A phenylalanine in a loop near the end of the chain is the landmark of this site on CysO, an archaeal sulfur carrier protein. Next to it, strands and loops present a mix of aromatic, aliphatic and polar groups.

Target sequence: MKIREIYVRFFGIISSETGHKEIKISTDAKNIGELIVEVCNKYDNLKKRLLSSEDSVLNRHVRCYVNGMDIRLIREYKTRLMDGDKILFLVSFQGG

Starting minibinder, 85 residues: MSIYEEFRRRGRRIFDRLERDMPSEEVRRLRRRFERILRSNESESEGAERLWNIFEDAFQVFLAAGGGDNPEIKEDFYEIFDSLQ

In silico complex, binder last:
């Protein structure tokens, strides 16, 4: 399997509550869904903040970008990963 | 300072820098949307939500245009993304 270096950054309440701001990870994950599971298995506090009660699905207000593009606009959890990809997680604005 | 006022201030800076360093019709269109929100009569809460959506759209345009090589503007976006608690 092909090993990729992936760069992950967390913003706002995700980083402040979990203490994780940046992670560099060497992984054979083929898509963002596999990466999310891998990261959340390593870090329980990220799991609690990022995932819904279903362990492989993001909370509805969590946004995930691969190289600046929201995965909802690509292939969701099947969005392919490439070596050197930059992944961003943030909580979307929750107006009143 | 309200989150709306913070977005207003940071947004002016971001669009000034985007038009300086990475001009495009997409950037000009986003700037016009940004300015329109500033002139609207909507509540600060509604205004802030619309500005946030513009910043997400602008970030996608920024990165697609090779913006990863512009640390100044990248940090401007990161500060916006870090501002929500």
């Amino acid at each position: 399997m092909k090993i990729r270096e992936i760069y992950v950054r967390f913003f706002g309440i995700i980083s402040s509550e979990t203490g994780h701001k940046e992670i560099k990870i060497s992984t054979d994950a083929k898509n963002i869904g596999e990466l999310i599971v891998e990261v959340c298995n390593k870090y329980d506090n990220l799991k609690k903040r990022l995932l819904s009660s279903e362990d492989s699905v993001l909370n509805r207000h969590v946004r995930c970008y691969v190289n600046g593009m929201d995965i909802r606009l690509i292939r969701e959890y099947k969005t392919r990963l490439m070596d050197g990809d930059k992944i961003l997680f943030l909580v979307s604005f929750q107006g009143g | 300072m309200s989150i709306y006022e913070e977005f207003r201030r940071r947004g002016r800076r971001i669009f000034d820098r985007l038009e300086r360093d990475m001009p495009s019709e997409e950037v000009r269109r986003l700037r016009r949307r940004f300015e329109r929100i500033l002139r609207s009569n909507e509540s600060e809460s509604e205004g802030a939500e619309r500005l946030w959506n513009i910043f997400e759209d602008a970030f996608q345009v920024f990165l697609a245009a090779g913006g990863g090589d512009n640390p100044e503007i990248k940090e401007d976006f990161y500060e916006i993304f870090d501002s929500l608690q």

The binder surrounds that phenylalanine, target F93, and lays helices 3 and 4 across the neighbouring strands. All structures and outcomes here come from computer prediction, not measurement. Each variant makes one or more swaps in the baseline, the best design so far. Residues are the binder's unless marked as the target's.

## L63→M

L63, in helix 3, rests against target G68. What happens when L63→M puts an unbranched side chain there?

Result: The variant ranks far higher and becomes the baseline. M63 still touches target G68, while F59 gains contacts with target Y65 and G68, and E56 comes near the like-charged target D70. Flexible methionine may let helix 3 settle more closely against the target.

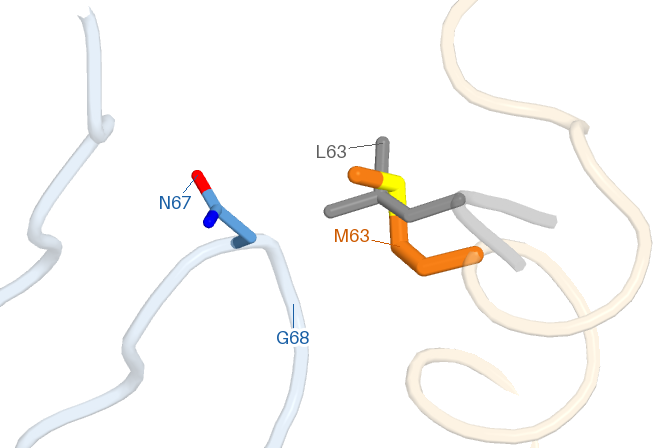
L63→M beside target N67 and G68, with the old side chain in gray, the new one in orange and target residues in blue. Here and below, any dashes link polar atoms that lie close in one sampled model; only those that persist from model to model count as bonds in the text.

## A48→I

The small methyl group of A48, in helix 3, meets target F93. How does the bulkier A48→I fare?

Result: It ranks far lower, so alanine stays. I48 reaches target F93, but the binder shifts: F7 loses that ring, and Q60 loses a hydrogen bond to the backbone of target D70. There is probably too little room for a branched side chain.

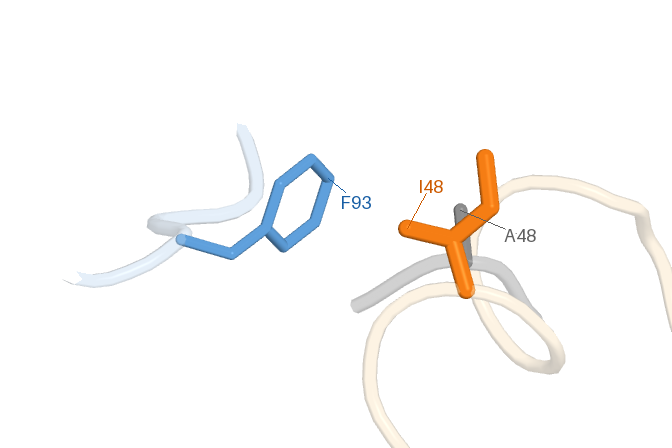
A48→I next to target F93.

## I3→V + Y78→A + Q85→R

In the baseline, I3 of helix 1 touches target F93, and Y78 of helix 4 lies against target R9 and F11. The terminal Q85 contacts target G12 and hydrogen-bonds to target S16. What follows from shrinking the first two and making the third positive?

Result: The ranking is far lower, and all three swaps are dropped. The binder cannot be placed reliably on the target. Losing the tyrosine ring is a plausible cause, though the swaps are not separated here.

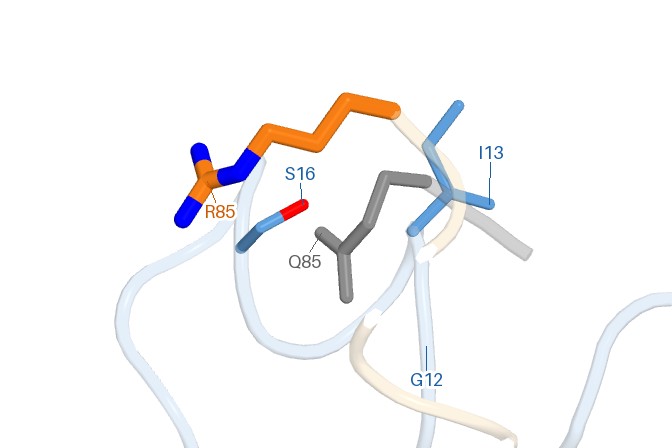
Q85→R with target G12, I13 and S16.

## D82→H + L84→Y + Q85→V

D82, in helix 4, hydrogen-bonds to the backbone of target G12 and forms a salt bridge with target K21. In the tail, L84 touches target F93 and shares a backbone hydrogen bond with target I13, while Q85 meets target G12 and S16. What if all three change?

Result: This variant falls far below the baseline and is discarded. No dependable docking emerges. Two hydrogen-bonding side chains are replaced as a large ring arrives, and any of these changes could be responsible.

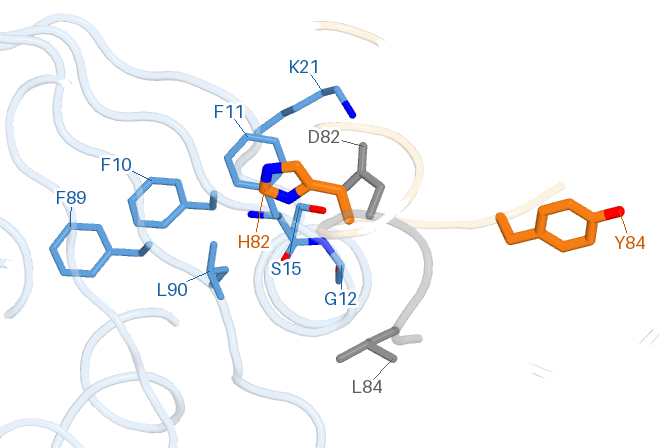
D82→H + L84→Y laid onto the baseline pose, near target F11, G12, K21 and L90.

## F7→Y + E49→V + F81→I

F7 in helix 1 and E49 in helix 3 both touch target F93, and E49 also hydrogen-bonds to the backbone of target G95. F81, in helix 4, sits against target F11 and L90. How does the design respond to gaining a hydroxyl while giving up a charge and a ring?

Result: It ranks far lower, leaving the baseline unchanged. With the binder's position uncertain, contacts cannot show which swap matters.

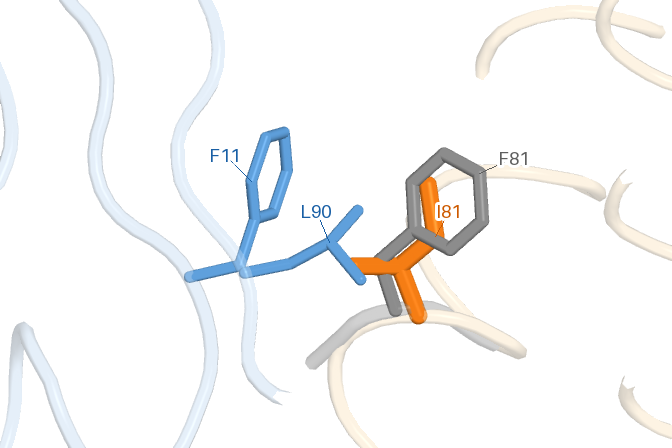
F81→I superimposed on the baseline pose, with target F11 and L90.

## Q60→H

Q60, in helix 3, leans on target Y65 and hydrogen-bonds to the backbone of target D70. What does Q60→H do by exchanging its amide for a polar ring?

Result: Histidine ranks lower and is not kept. H60 touches target M69 in place of glutamine's two partners. Its rigid ring probably cannot bring a hydrogen-bonding atom to the same spot.

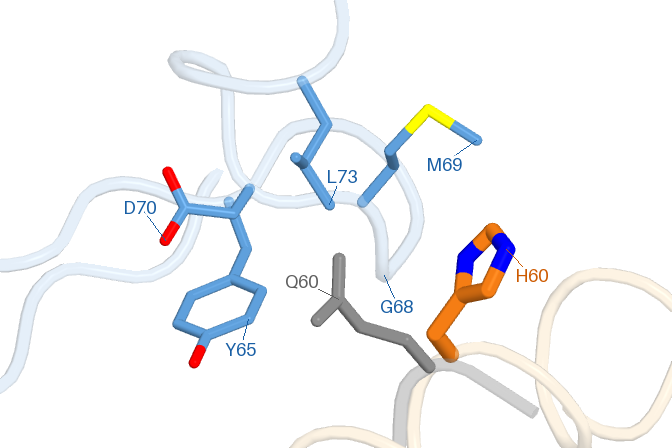
Q60→H among target Y65, M69 and D70.

## Q60→E

Q60→E preserves the shape of the glutamine that contacts target Y65 and D70, but makes it an acid. Where does that leave the design?

Result: It ranks lower, and glutamine remains. E60 only grazes target G68, D70 and L73, and E56 loses its hydrogen bond to target Y65. Charged glutamate cannot donate a hydrogen bond and may also be repelled by target D70.

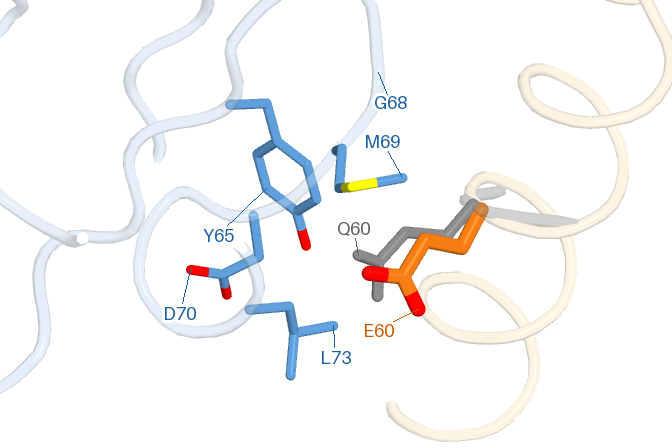
Q60→E with target Y65, G68, D70 and L73.

## W52→F + I54→V + L84→M

W52, in helix 3, lies against target S92 and F93 and hydrogen-bonds to the serine. I54, in the same helix, has no consistent target contact, and L84 meets target I13 and F93. What comes of two smaller side chains and a more flexible one?

Result: The trio ranks higher, and all three swaps enter the baseline. F52 gives up the hydrogen bond but touches target L90 as well as target S92 and F93. M84 stays against target F93, while F7 and A48 lose it. Q60 gains target M69, and E56 is no longer close to target D70. Better nonpolar fit may explain the gain, but no single swap can be credited.

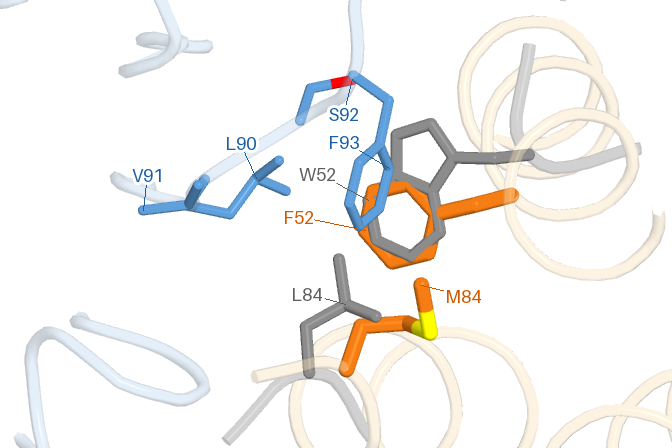
W52→F + L84→M beside target L90, V91, S92 and F93.

## I3→L

In the new baseline, I3 of helix 1 makes no lasting contact with the target. Does moving its branch point with I3→L matter?

Result: Leucine ranks higher and is carried forward. L3 reaches target F93. Elsewhere F59 gains target Y65, Y78 gains target L88, and M84 forms a backbone hydrogen bond with target I13, although E56 loses one to target S92. Leucine's shape and its greater preference for helices may both help seat the binder.

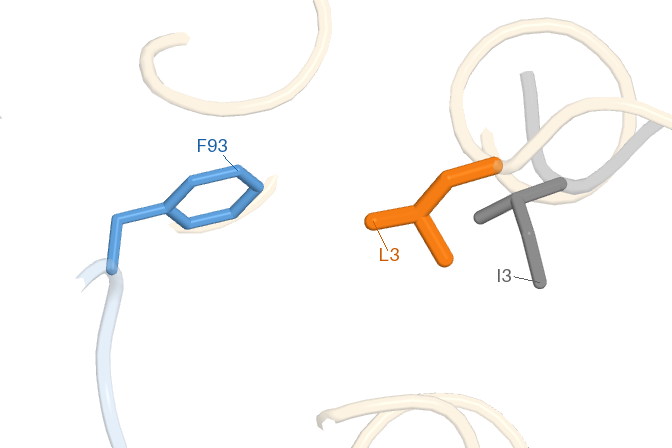
I3→L alongside target F93.

## L3→V + F59→Y + F81→Y

L3 now touches target F93. F59, in helix 3, covers target Y65, G68 and L88, and F81 covers target F11 and L90. What if the leucine shortens and each ring gains a hydroxyl?

Result: The combination ranks far lower and is set aside. The prediction settles on no trustworthy arrangement. Burying hydroxyls against largely nonpolar surface could be costly, but the valine may contribute too.

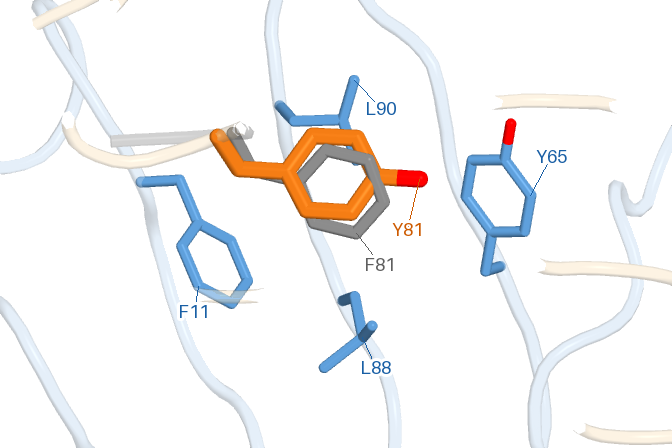
F81→Y laid onto the baseline pose, with target F11, Y65, L88 and L90.

## Y78→I

Y78 spans target R9, F11 and L88. How does Y78→I, hydrophobic but without a ring, compare?

Result: It comes out far lower, so tyrosine is retained. I78 keeps only target F11. A long, flat side chain seems necessary to cover all three residues, and a ring can also interact favorably with arginine's positive charge.

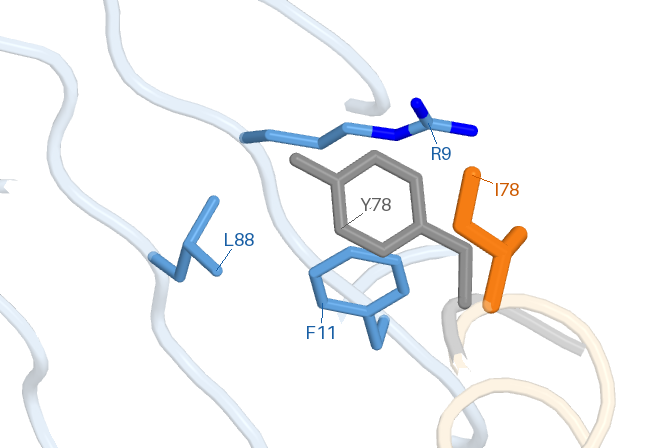
Y78→I facing target R9, F11 and L88.

## E49→F + F59→A + Y78→E

E49 borders target F93, F59 contacts target Y65, G68 and L88, and Y78 contacts target R9, F11 and L88. What is the effect of adding a ring at the first position and removing the rings at the other two?

Result: The design ranks far lower, and none of the swaps survives. Its placement is unreliable. Stripping two rings from the target's strands is a likely cost, though the share of each swap is unknown.

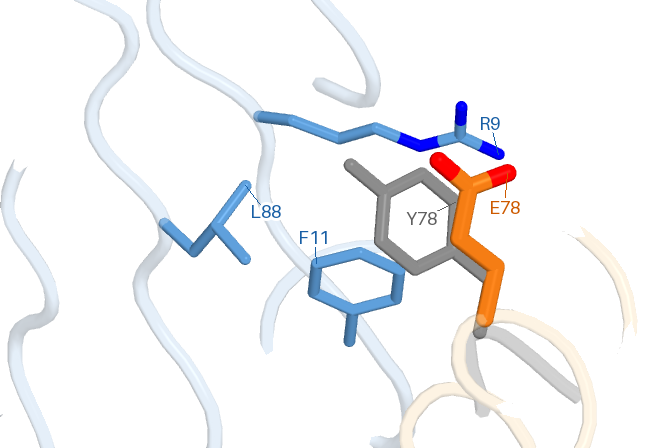
Y78→E overlaid on the baseline pose, near target R9, F11 and L88.

## F81→L

F81 presses on target F11 and L90. How does the smaller, still nonpolar F81→L perform?

Result: Leucine ranks far lower, and phenylalanine stays. L81 touches the same two residues, but Y78 loses target L88, while D82 gains target F11 and E56 hydrogen-bonds to target S92. These contacts do not explain so large a drop, and the ring may simply fill the space better.

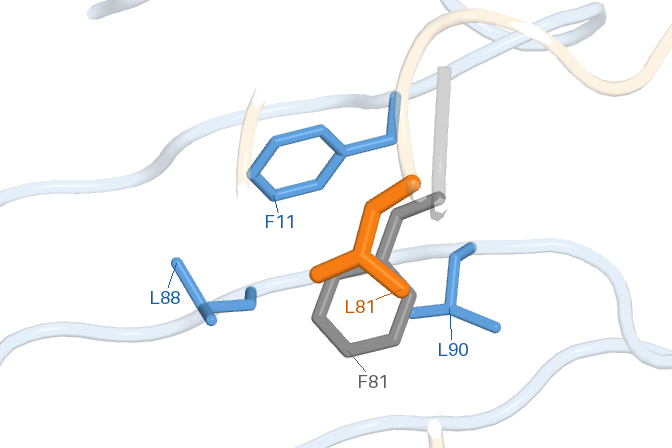
F81→L with target F11, L88 and L90.

## F52→L

F52 nestles against target L90, S92 and F93. This position has already shrunk from tryptophan, so what happens when F52→L shrinks it again?

Result: The variant lands far lower and is not adopted. L52 keeps target S92 and F93 but misses target L90, and E56 loses its hydrogen bond to target Y65. The breadth of an aromatic ring probably suits this space better.

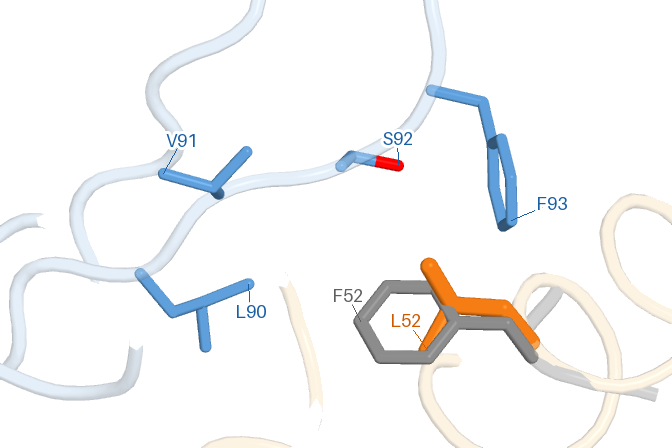
F52→L against target L90, V91, S92 and F93.

## D82→H

D82 hydrogen-bonds to the backbone of target G12, just before a target helix begins. What does D82→H do on its own?

Result: It ranks far lower, so aspartate is kept. The binder has no well-defined position on the target. Backbone NH groups at the start of a helix often favor a small, negative acceptor, a role histidine would fill poorly.

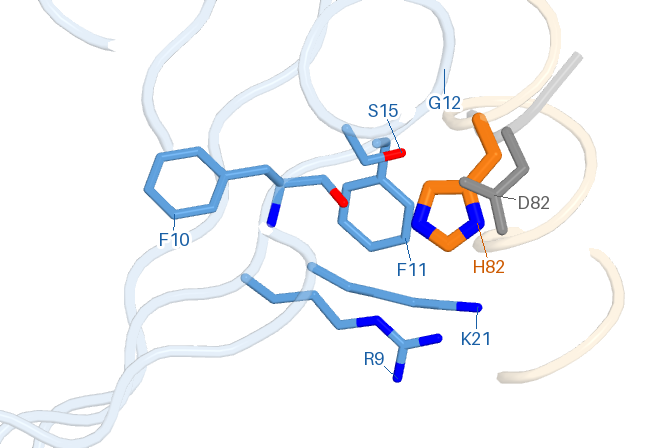
D82→H placed on the baseline pose, near target F11, G12, S15 and K21.

## F7→M + E49→I + D82→Y

F7 now only brushes target F93, E49 rests against it, and D82 holds the backbone of target G12. What if F7 becomes flexible and both acids become uncharged, bulky residues?

Result: These swaps rank far lower and are abandoned. No credible complex is predicted. Loss of the aspartate could be enough, judging by D82→H, but the other swaps may add to it.

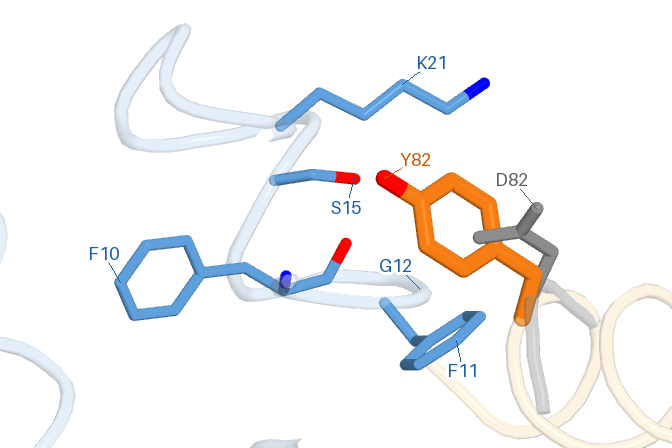
D82→Y laid onto the baseline pose, with target F11, G12, S15 and K21.

## D82→I

D82→I offers a branched hydrocarbon where aspartate meets the backbone of target G12. How does a nonpolar choice fare here?

Result: Isoleucine also ranks far lower, and the baseline stands. The docking is again uncertain. This side chain cannot hydrogen-bond, which supports the inference that aspartate's polar contact matters.

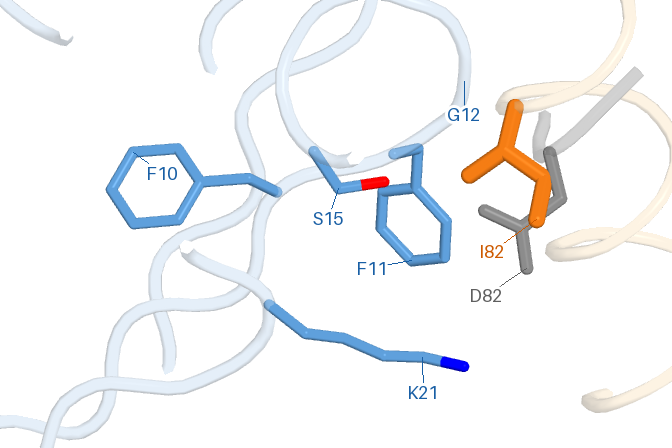
D82→I superimposed on the baseline pose, beside target F11, G12 and S15.

## Q60→N

Q60 reaches target Y65 and the backbone of target D70. Q60→N keeps the amide on a chain one carbon shorter, so does length make a difference?

Result: Asparagine ranks lower and is passed over. N60 makes only glancing contact with target G68 and M69, and Y78 loses target L88. The amide apparently falls short of its former partner.

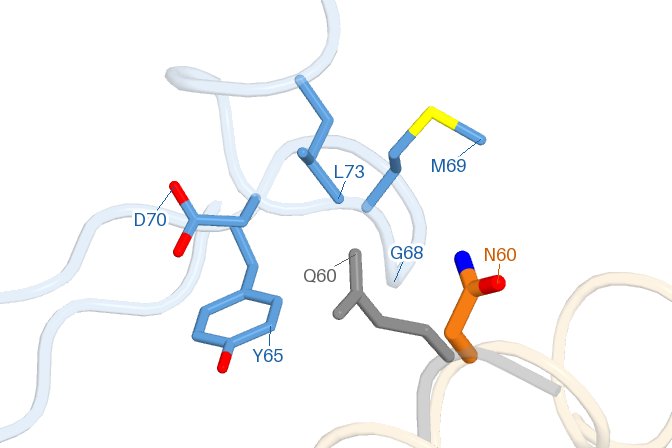
Q60→N near target Y65, G68, M69 and D70.

## Q60→S

Q60→S puts a small hydroxyl in place of the glutamine that meets target Y65 and D70. How does this different hydrogen-bond donor compare?

Result: The ranking is lower, so Q60 stays. S60 hydrogen-bonds to the backbone of target G68 instead, and Y78 loses target L88. The new bond seems not to compensate for the contacts glutamine's length allows.

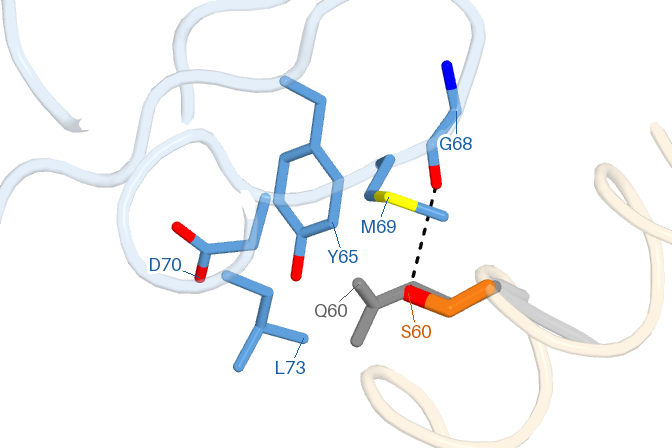
Q60→S with target Y65, G68 and D70.

## The best design

The best design carries I3→L + W52→F + I54→V + L63→M + L84→M. It ranks far higher than the start, and its interface is predicted with confidence.

Final sequence: MSLYEEFRRRGRRIFDRLERDMPSEEVRRLRRRFERILRSNESESEGAERLFNVFEDAFQVFMAAGGGDNPEIKEDFYEIFDSMQ

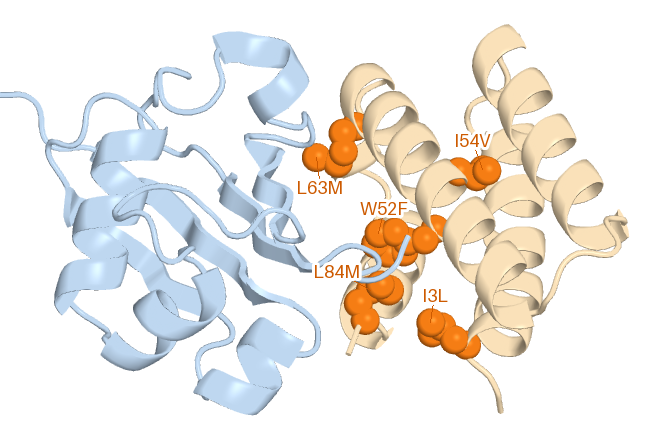
The whole final complex, with the target in pale blue, the binder in pale orange and side chains that differ from the start as orange spheres.

## What this target wants

The predictions favor aromatic rings over the target's strands: F52 on target L90 and the adjoining loop, Y78 on target R9, F11 and L88, and F81 on target F11 and L90. A single aliphatic replacement at each ranks far lower. F59 adds a ring over target Y65, G68 and L88, though it is changed only alongside other swaps.

Two polar side chains engage the target's backbone. Aspartate is favored at 82, facing target G12, and glutamine at 60, where both its reach and its neutral amide appear to suit target D70.

Around target F93, the predictions prefer leucine at 3 and a small alanine at 48, with E49 and M84 also lining the ring. Flexible methionine is preferred at 63, against target G68. F52, V54 and M84 improve on the original residues as a group, so their separate shares are unknown.

For predicted binding, avoid bulk at 48, loss of the rings at 52, 78 or 81, removal of the aspartate at 82, and a shorter, acidic or ring-shaped side chain at 60.